# Fitting a nanobody to a bacterial Trp operon repressor homolog

The site on this bacterial Trp operon repressor homolog poses a mixed chemical problem. Its helices and loops put greasy side chains right beside acidic, basic and polar ones, so a binder has to cover hydrocarbon without leaving buried charges unpaired. All structures here were computed, and each outcome is a prediction about binding, never a measurement.

Target sequence: MEFFMKHTWKLFLDLCLSAKNTDELSKVLDCFLTIEEKNDIADRYLIIKSLLDEKQTQRDIAETLNVSIAKITRGSNALKIIDPKLKSFLEKNMV

Starting nanobody: EVQLVESGGGVVQPGGSLRLSCVASRIDVEYSIIAWYRQTPGNQRDWLATITGDGRKNYADSVKGRFTVSRDNAKNTVYLQMNSLRPEDTALYYCRDFLGNYWGQGTLVTVSS

Co-folded model of the target and the binder:
Amino acid sequence: MEFFMKHTWKLFLDLCLSAKNTDELSKVLDCFLTIEEKNDIADRYLIIKSLLDEKQTQRDIAETLNVSIAKITRGSNALKIIDPKLKSFLEKNMV
Amino acid sequence: EVQLVESGGGVVQPGGSLRLSCVASRIDVEYSIIAWYRQTPGNQRDWLATITGDGRKNYADSVKGRFTVSRDNAKNTVYLQMNSLRPEDTALYYCRDFLGNYWGQGTLVTVSS
């Protein structure tokens, strides 16, 4: 089970990397994600960005972005355990 | 630096309508999260509505159905259409660039008979 899921997940990642630009990647992802799933990913992006910037309180994020405290807490916990290189990458590349 | 300028406030009777404008400079509202708030004397600012870059809109329960947020990318402007105004809507109204945490100076709305 775990080996099979890791293999298939890698196949998916390789497919994403084969896209030549954002438009192609978007079309690829349209085959795999519902509108709701895309919205969830977009929310997670904004939560992570806001938490990394440290310019807003968690209450402020929840209210203004209309996201649950649970989603914000999950994002905060994820940021506590990531590798410092990944954190630096996110800080540099998220807009 | 980023500047936001609100306009369109004024005095209206209960049941009336106003449209507020938030003109932005040095950011593109198309790629920003712009939100509206209001403040009465002695109180904290209350969140009212948000529009994201992809056009998603969210509203506080107190104004849902009466207020509508919208955007004109060509004019780099976000609007708050306020209908069915009530005396309790009397406040100083602000727009905000959420991620940058920049605020406008506010525009006053007075709803009185």

Numbering runs sequentially along each chain, without an antibody numbering scheme. In the starting model, the binder's Phe98 in CDR3 lay against the target's Gln56, Asp60, Ile61, Thr64 and Leu65. The binder's Arg56 and Arg96 formed salt bridges with the target's Asp43 and Asp60, respectively. Each design was made from the current lead, meaning the best so far, and compared with it. Replacements always refer to the binder.

## The central patch and its edges

With Arg56Lys and Phe98Asn, the predicted interaction suffered badly. No reliable bound pose emerged, so only the old contacts can guide an explanation. Lysine kept the positive charge in CDR2 but lacked arginine's broad, forked group for pairing with the target's Asp43. Asparagine put a small polar amide where a ring had covered the target's Ile61 and Leu65. Either could have been responsible.

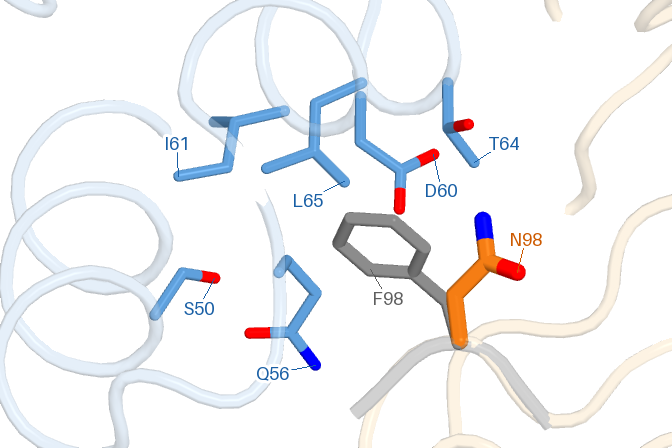
Phe98Asn overlaid on the earlier pose near target Gln56, Asp60, Ile61, Thr64 and Leu65, with the old side chain gray, the new one orange and target residues blue. Each close-up shows one of several predicted models, with close polar atoms joined by dashes; only those that persist from model to model count as bonds in the text.

Ser32Arg and Ile33Val, both in CDR1, were predicted to outperform the starting design and became the current lead. Ser32 had made no steady contact, and arginine only grazed the target's terminal Val95. The smaller valine kept isoleucine's hydrophobic contacts with the target's Leu46 and Leu65. These small differences did not explain the gain.

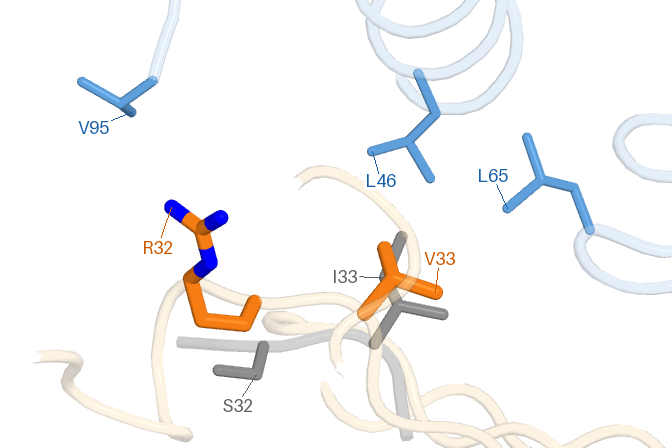
Ile33Val and Ser32Arg with target Leu46, Leu65 and Val95.

For Thr50Gln, Asp54Val and Arg96Asn, the predicted call was sharply reduced binding. The model could not place this design with confidence. In CDR2, Thr50 had hydrogen-bonded to the backbone of the target's Thr64, a job the longer glutamine may have suited poorly, while Asp54 had no stable partner. In CDR3, neutral asparagine could not reproduce Arg96's salt bridge to the target's Asp60.

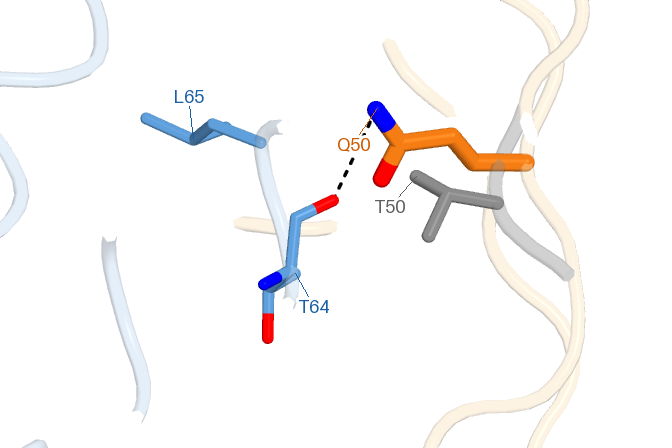
Thr50Gln with target Thr64 and Leu65.

Adding Phe98Trp and Asn101Ser to CDR3 was expected to weaken binding. Tryptophan reached the target's Ser50 and hydrogen-bonded to Thr64, but no longer lay against Asp60. Serine kept asparagine's contact with the target's Lys55. Elsewhere, the binder's Tyr37, Asn58 and Leu99 lost their hydrogen bonds to the target's Thr64, Asn66 and Gln56, respectively. Those losses may have outweighed the larger ring's extra reach.

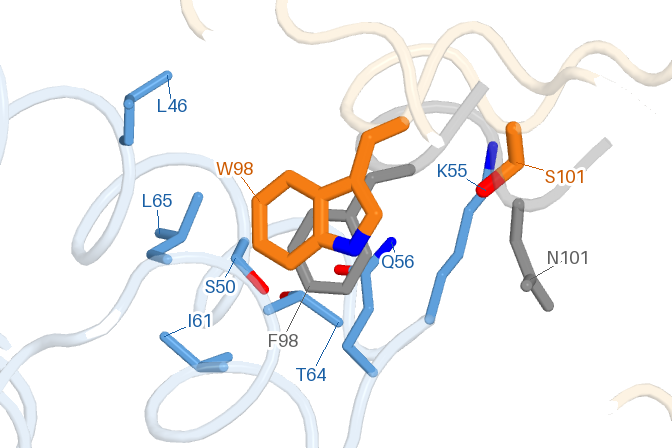
Phe98Trp and Asn101Ser with target Ser50, Lys55, Gln56, Ile61, Thr64 and Leu65.

The modelled interaction deteriorated severely with Thr50Asp, Phe98His and Leu99Met. There was no trustworthy pose. Aspartate brought a charge to the spot where threonine had bonded to the target's backbone, and histidine offered the central patch a smaller, more polar ring. Methionine replaced a CDR3 leucine that had rested on the target's Leu46 and Lys49.

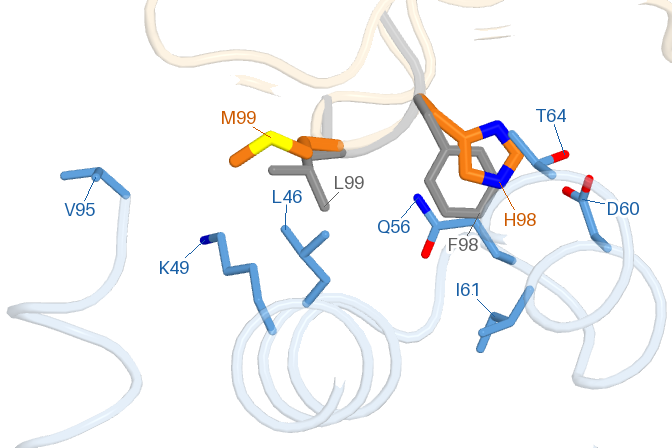
Phe98His and Leu99Met overlaid on the earlier pose near target Leu46, Lys49, Gln56, Ile61 and Thr64.

The set Thr50Ala, Arg56His, Phe98Tyr and Gly100Glu fell far short of the current lead in the prediction. Its placement was unresolved. Alanine removed the hydroxyl beside the target's Thr64, and the short, mostly neutral histidine was a poor stand-in for arginine opposite Asp43. Tyrosine added a hydroxyl to the central ring, and glutamate replaced a flexible CDR3 glycine that had skimmed the target's Lys55. With so much changed, tyrosine itself could not be judged.

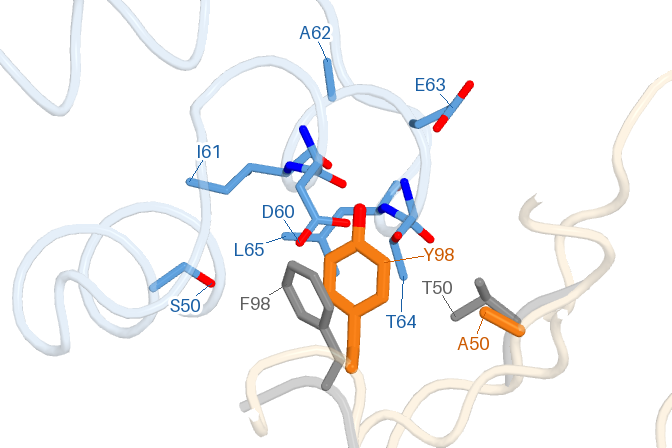
Phe98Tyr and Thr50Ala overlaid on the earlier pose near target Asp60, Ile61, Glu63, Thr64 and Leu65.

Ala35Ser with Phe98Ile drew a prediction of greatly reduced binding. Again no dependable complex appeared. Ala35, in CDR1, had only brushed the target's Thr64, whereas Phe98 had spread across the patch. Isoleucine is greasy but branched and smaller, which suggested that hydrophobicity alone might not replace a broad, flat ring, though the serine could also have contributed.

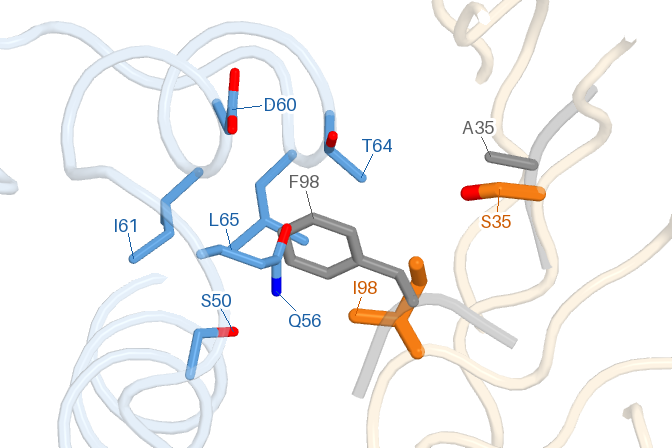
Phe98Ile and Ala35Ser with target Gln56, Asp60, Ile61, Thr64 and Leu65.

Introducing Arg32Tyr and Gly100Met was expected to make binding much weaker. Tyrosine lost arginine's faint contact with the target's Val95. Methionine settled against the target's Gln56, and the binder's Phe98 gained Leu46 and Ser50 as neighbours while leaving Asp60. However, the binder's Arg96 lost its salt bridge to Asp60, and its framework Tyr37 lost the hydrogen bond to Thr64. CDR3 seems to have shifted, gaining packing at the expense of polar anchors.

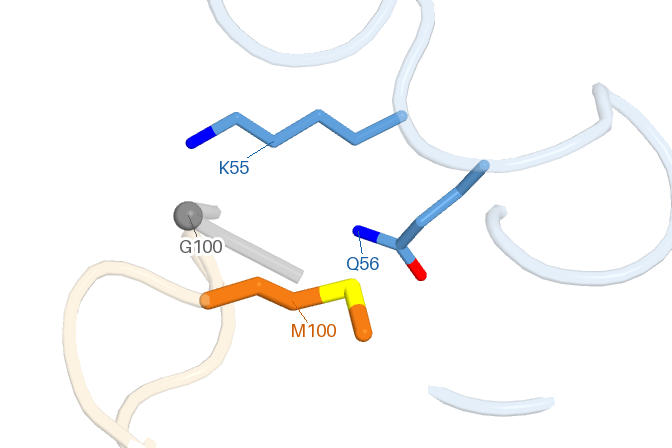
Gly100Met with target Lys55 and Gln56.

## The Asp43 and Asp60 flanks

The predicted interaction benefited from Asp28Glu, Thr52His and Phe98Trp, and this design became the current lead. Position 28 in CDR1 made no steady contact before or after. In CDR2, Thr52 had grazed the target's Leu46, and histidine also brushed Asp43 and Leu65, while the binder's Arg56 gained contact with Asn39.

Tryptophan again extended to the target's Ser50, but this time it hydrogen-bonded to Asp60, and the surrounding hydrogen bonds were not lost. An indole offers both a wide hydrophobic face and an NH donor, a plausible match for a greasy patch bordered by an acid. Given its earlier showing, any benefit apparently depended on the accompanying residues.

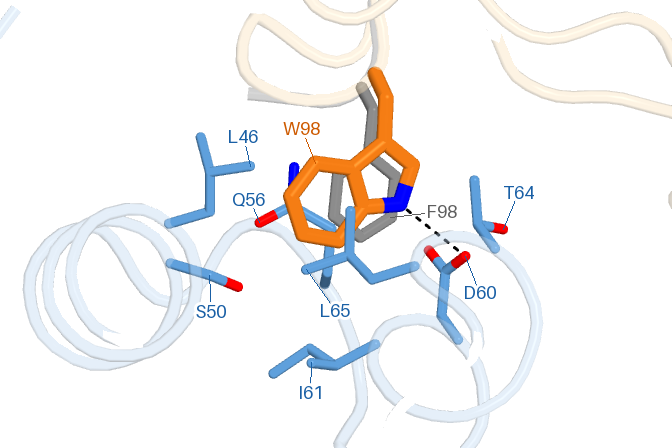
Phe98Trp with target Leu46, Ser50, Asp60, Ile61, Thr64 and Leu65.

The CDR2 set Asp54Thr, Arg56Leu and Asn58Asp was computed to trail the current lead by a wide margin. No convincing pose was found. Asp54 had only skimmed the target's Asn39, and Asn58 had rested on Asn66. Leucine could not maintain Arg56's salt bridge, probably leaving the target's Asp43 without a partner, and the new aspartate added a charge where a neutral amide had sat.

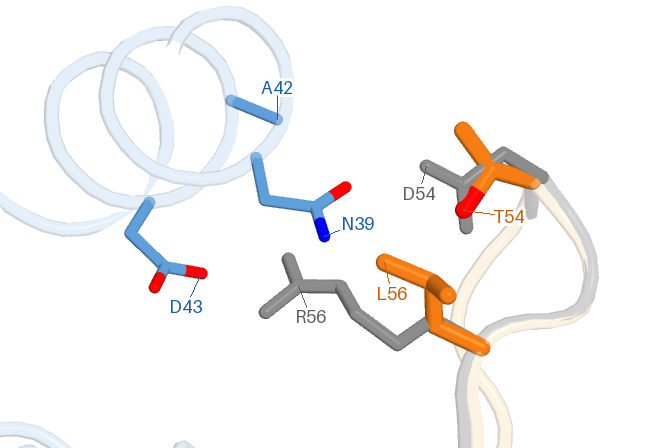
Arg56Leu and Asp54Thr overlaid on the earlier pose near target Asn39, Ala42 and Asp43.

For Glu28Thr and Trp98Leu, the forecast was a steep drop in binding. The binder could not be positioned reliably. Since Glu28 had no steady contact, the leucine was the likelier cause: it had less surface to lay over the target's Ile61 and Leu65, and no side-chain donor for Asp60.

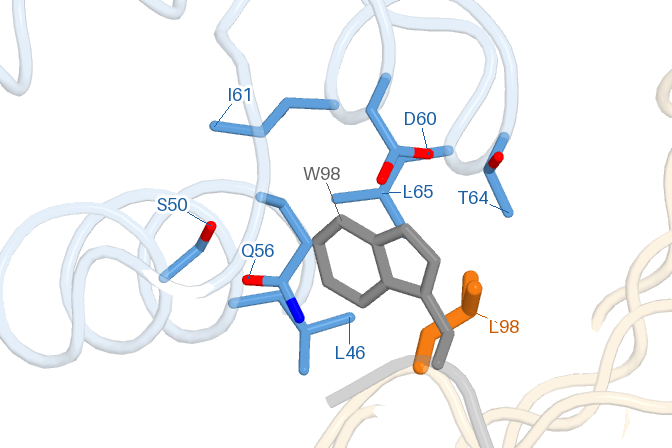
Trp98Leu overlaid on the earlier pose near target Ser50, Asp60, Ile61, Thr64 and Leu65.

Val33Gln together with Arg96His was predicted to loosen binding greatly. The bound arrangement remained uncertain. Glutamine put a polar group where valine had met the target's Leu46, and histidine probably lacked the reach and steady charge to pair with Asp60. A hydrophobic contact and an ionic one were thus put at risk together.

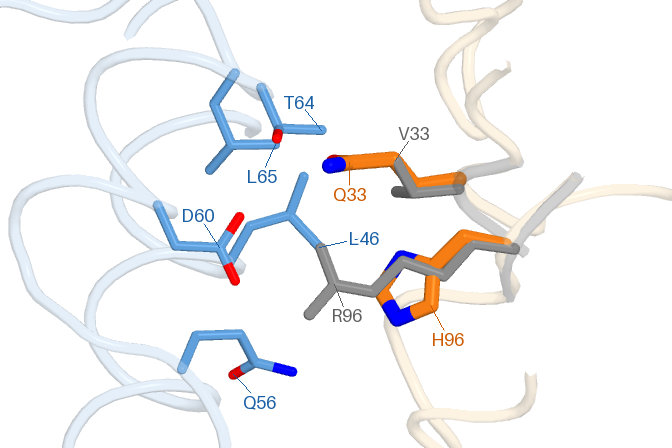
Val33Gln and Arg96His overlaid on the earlier pose near target Leu46, Asp60 and Leu65.

## The Gln56 loop and the Leu65 edge

Predicted binding suffered heavily with Ala35Pro, Asn58Val, Arg96Thr and Leu99Arg. This design also lacked a credible pose. Threonine gave up the salt bridge to the target's Asp60, and arginine placed a positive charge where leucine had leaned on the target's Lys49, inviting repulsion. Proline may have distorted the binder's strand near the target's Thr64, while valine removed the amide beside Asn66.

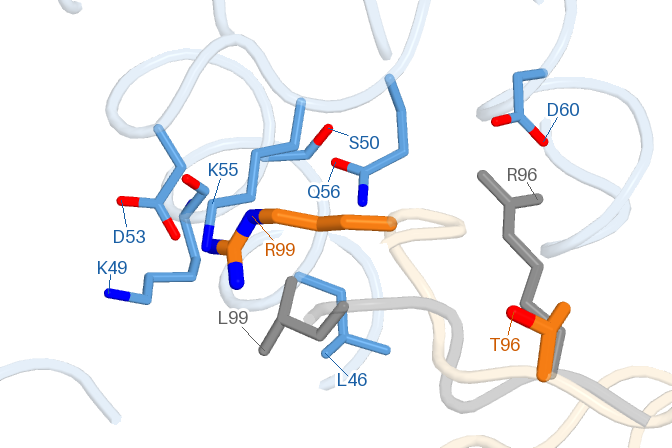
Leu99Arg and Arg96Thr overlaid on the earlier pose near target Lys49, Gln56 and Asp60.

Asp54Glu, Asn58Leu, Leu99Val and Asn101Ser outperformed the current lead in the prediction and took its place. Leu58 lay against the target's Leu65, where asparagine had faced Asn66, so it plausibly extended the hydrophobic cover. Val99 gave up contact with the target's Lys49 but kept the backbone hydrogen bond to Gln56, which needs no particular side chain. Glu54 lost the slight touch on the target's Asn39, and Ser101 only brushed Lys55 and Gln56, where asparagine had rested on Lys55. Leu58 was an appealing explanation, but it was never tested alone.

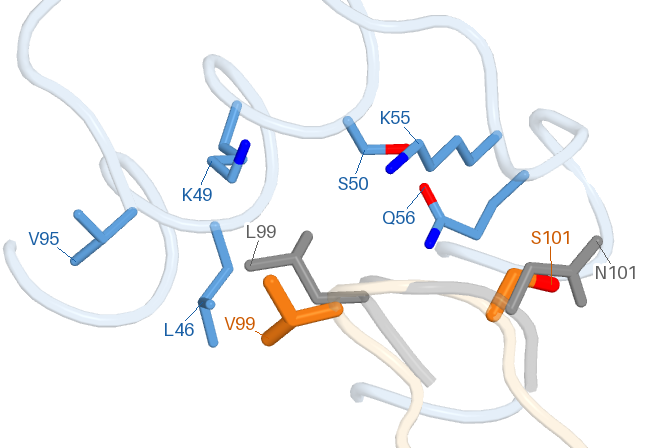
Leu99Val and Asn101Ser with target Lys49, Lys55 and Gln56.

The call on Arg56Met, Arg96Lys, Val99Ile and Ser101Ala was much poorer predicted binding. No pose could be trusted. Methionine removed the charge opposite the target's Asp43, and lysine changed the reach and geometry of the one opposite Asp60. Isoleucine and alanine were milder changes beside the target's Gln56 and Lys55, so suspicion fell mainly on losing the arginines.

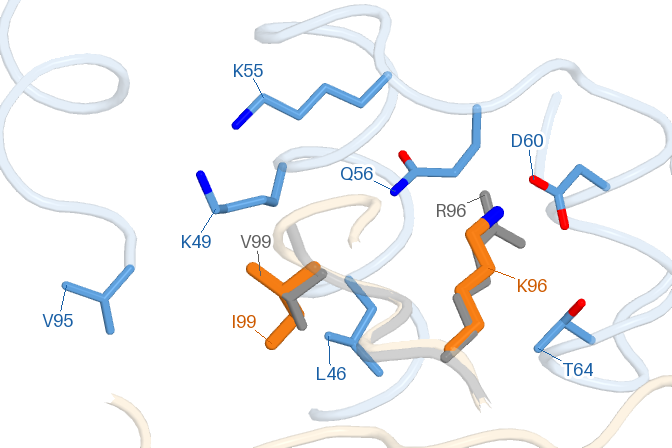
Val99Ile and Arg96Lys overlaid on the earlier pose near target Lys49, Gln56 and Asp60.

Putting in Lys57Leu, Leu58Asn and Trp98Phe was expected to make binding weaker. Position 57 in CDR2 had no steady contact either way. Asn58 returned from the target's Leu65 to Asn66. Phenylalanine still lay against Asp60, but lost tryptophan's hydrogen bond to it and its reach to Leu46 and Ser50. The binder's Val99 gained contact with the target's Lys49, apparently too little to compensate. This supported Leu58 and Trp98 jointly, without separating their effects.

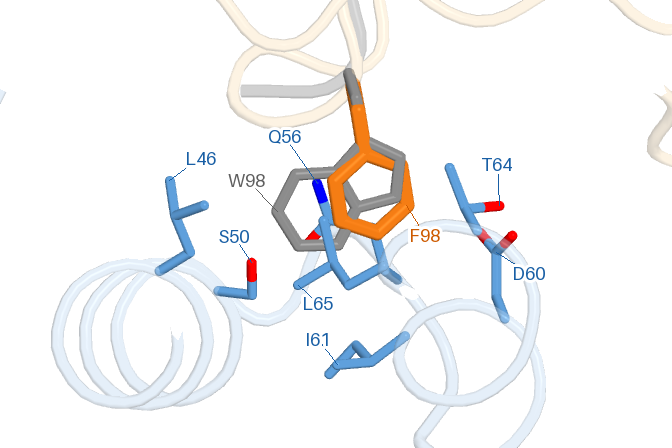
Trp98Phe with target Leu46, Ser50, Asp60, Ile61, Thr64 and Leu65.

## The whole interface

The best design overall carried Asp28Glu, Ser32Arg, Ile33Val, Thr52His, Asp54Glu, Asn58Leu, Phe98Trp, Leu99Val and Asn101Ser. It was predicted to bind far better than the start, with moderate confidence in the modelled interface.

Final sequence: EVQLVESGGGVVQPGGSLRLSCVASRIEVEYRVIAWYRQTPGNQRDWLATIHGEGRKLYADSVKGRFTVSRDNAKNTVYLQMNSLRPEDTALYYCRDWVGSYWGQGTLVTVSS

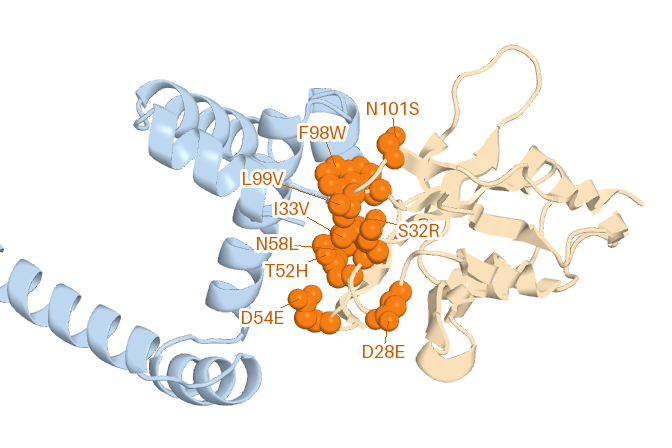
The final complex, with the target pale blue, the binder pale orange and side chains that differ from the start as orange spheres.

The predictions favored a large aromatic residue at binder position 98, covering the target's Leu46, Ile61, Thr64 and Leu65. Tryptophan featured in the better designs when it also hydrogen-bonded to Asp60. Beside it, they favored aliphatic side chains, with Val33 on the target's Leu46 and Leu58 on Leu65.

Around that core, they favored keeping the binder's Arg56 and Arg96 opposite the target's Asp43 and Asp60, Thr50 and Tyr37 bonded to Thr64, and the backbone of position 99 bonded to Gln56. In the binder's framework, Trp47 lay on the target's Glu63 and Thr64, and Gln44 bonded to Arg59, though neither was varied.

Every design that replaced Arg56, Arg96 or Thr50, or put a non-aromatic residue at 98, fared far worse in prediction, although always alongside other replacements. The predictions argued for avoiding those changes, and for distrusting extra packing that comes at the cost of the polar anchors.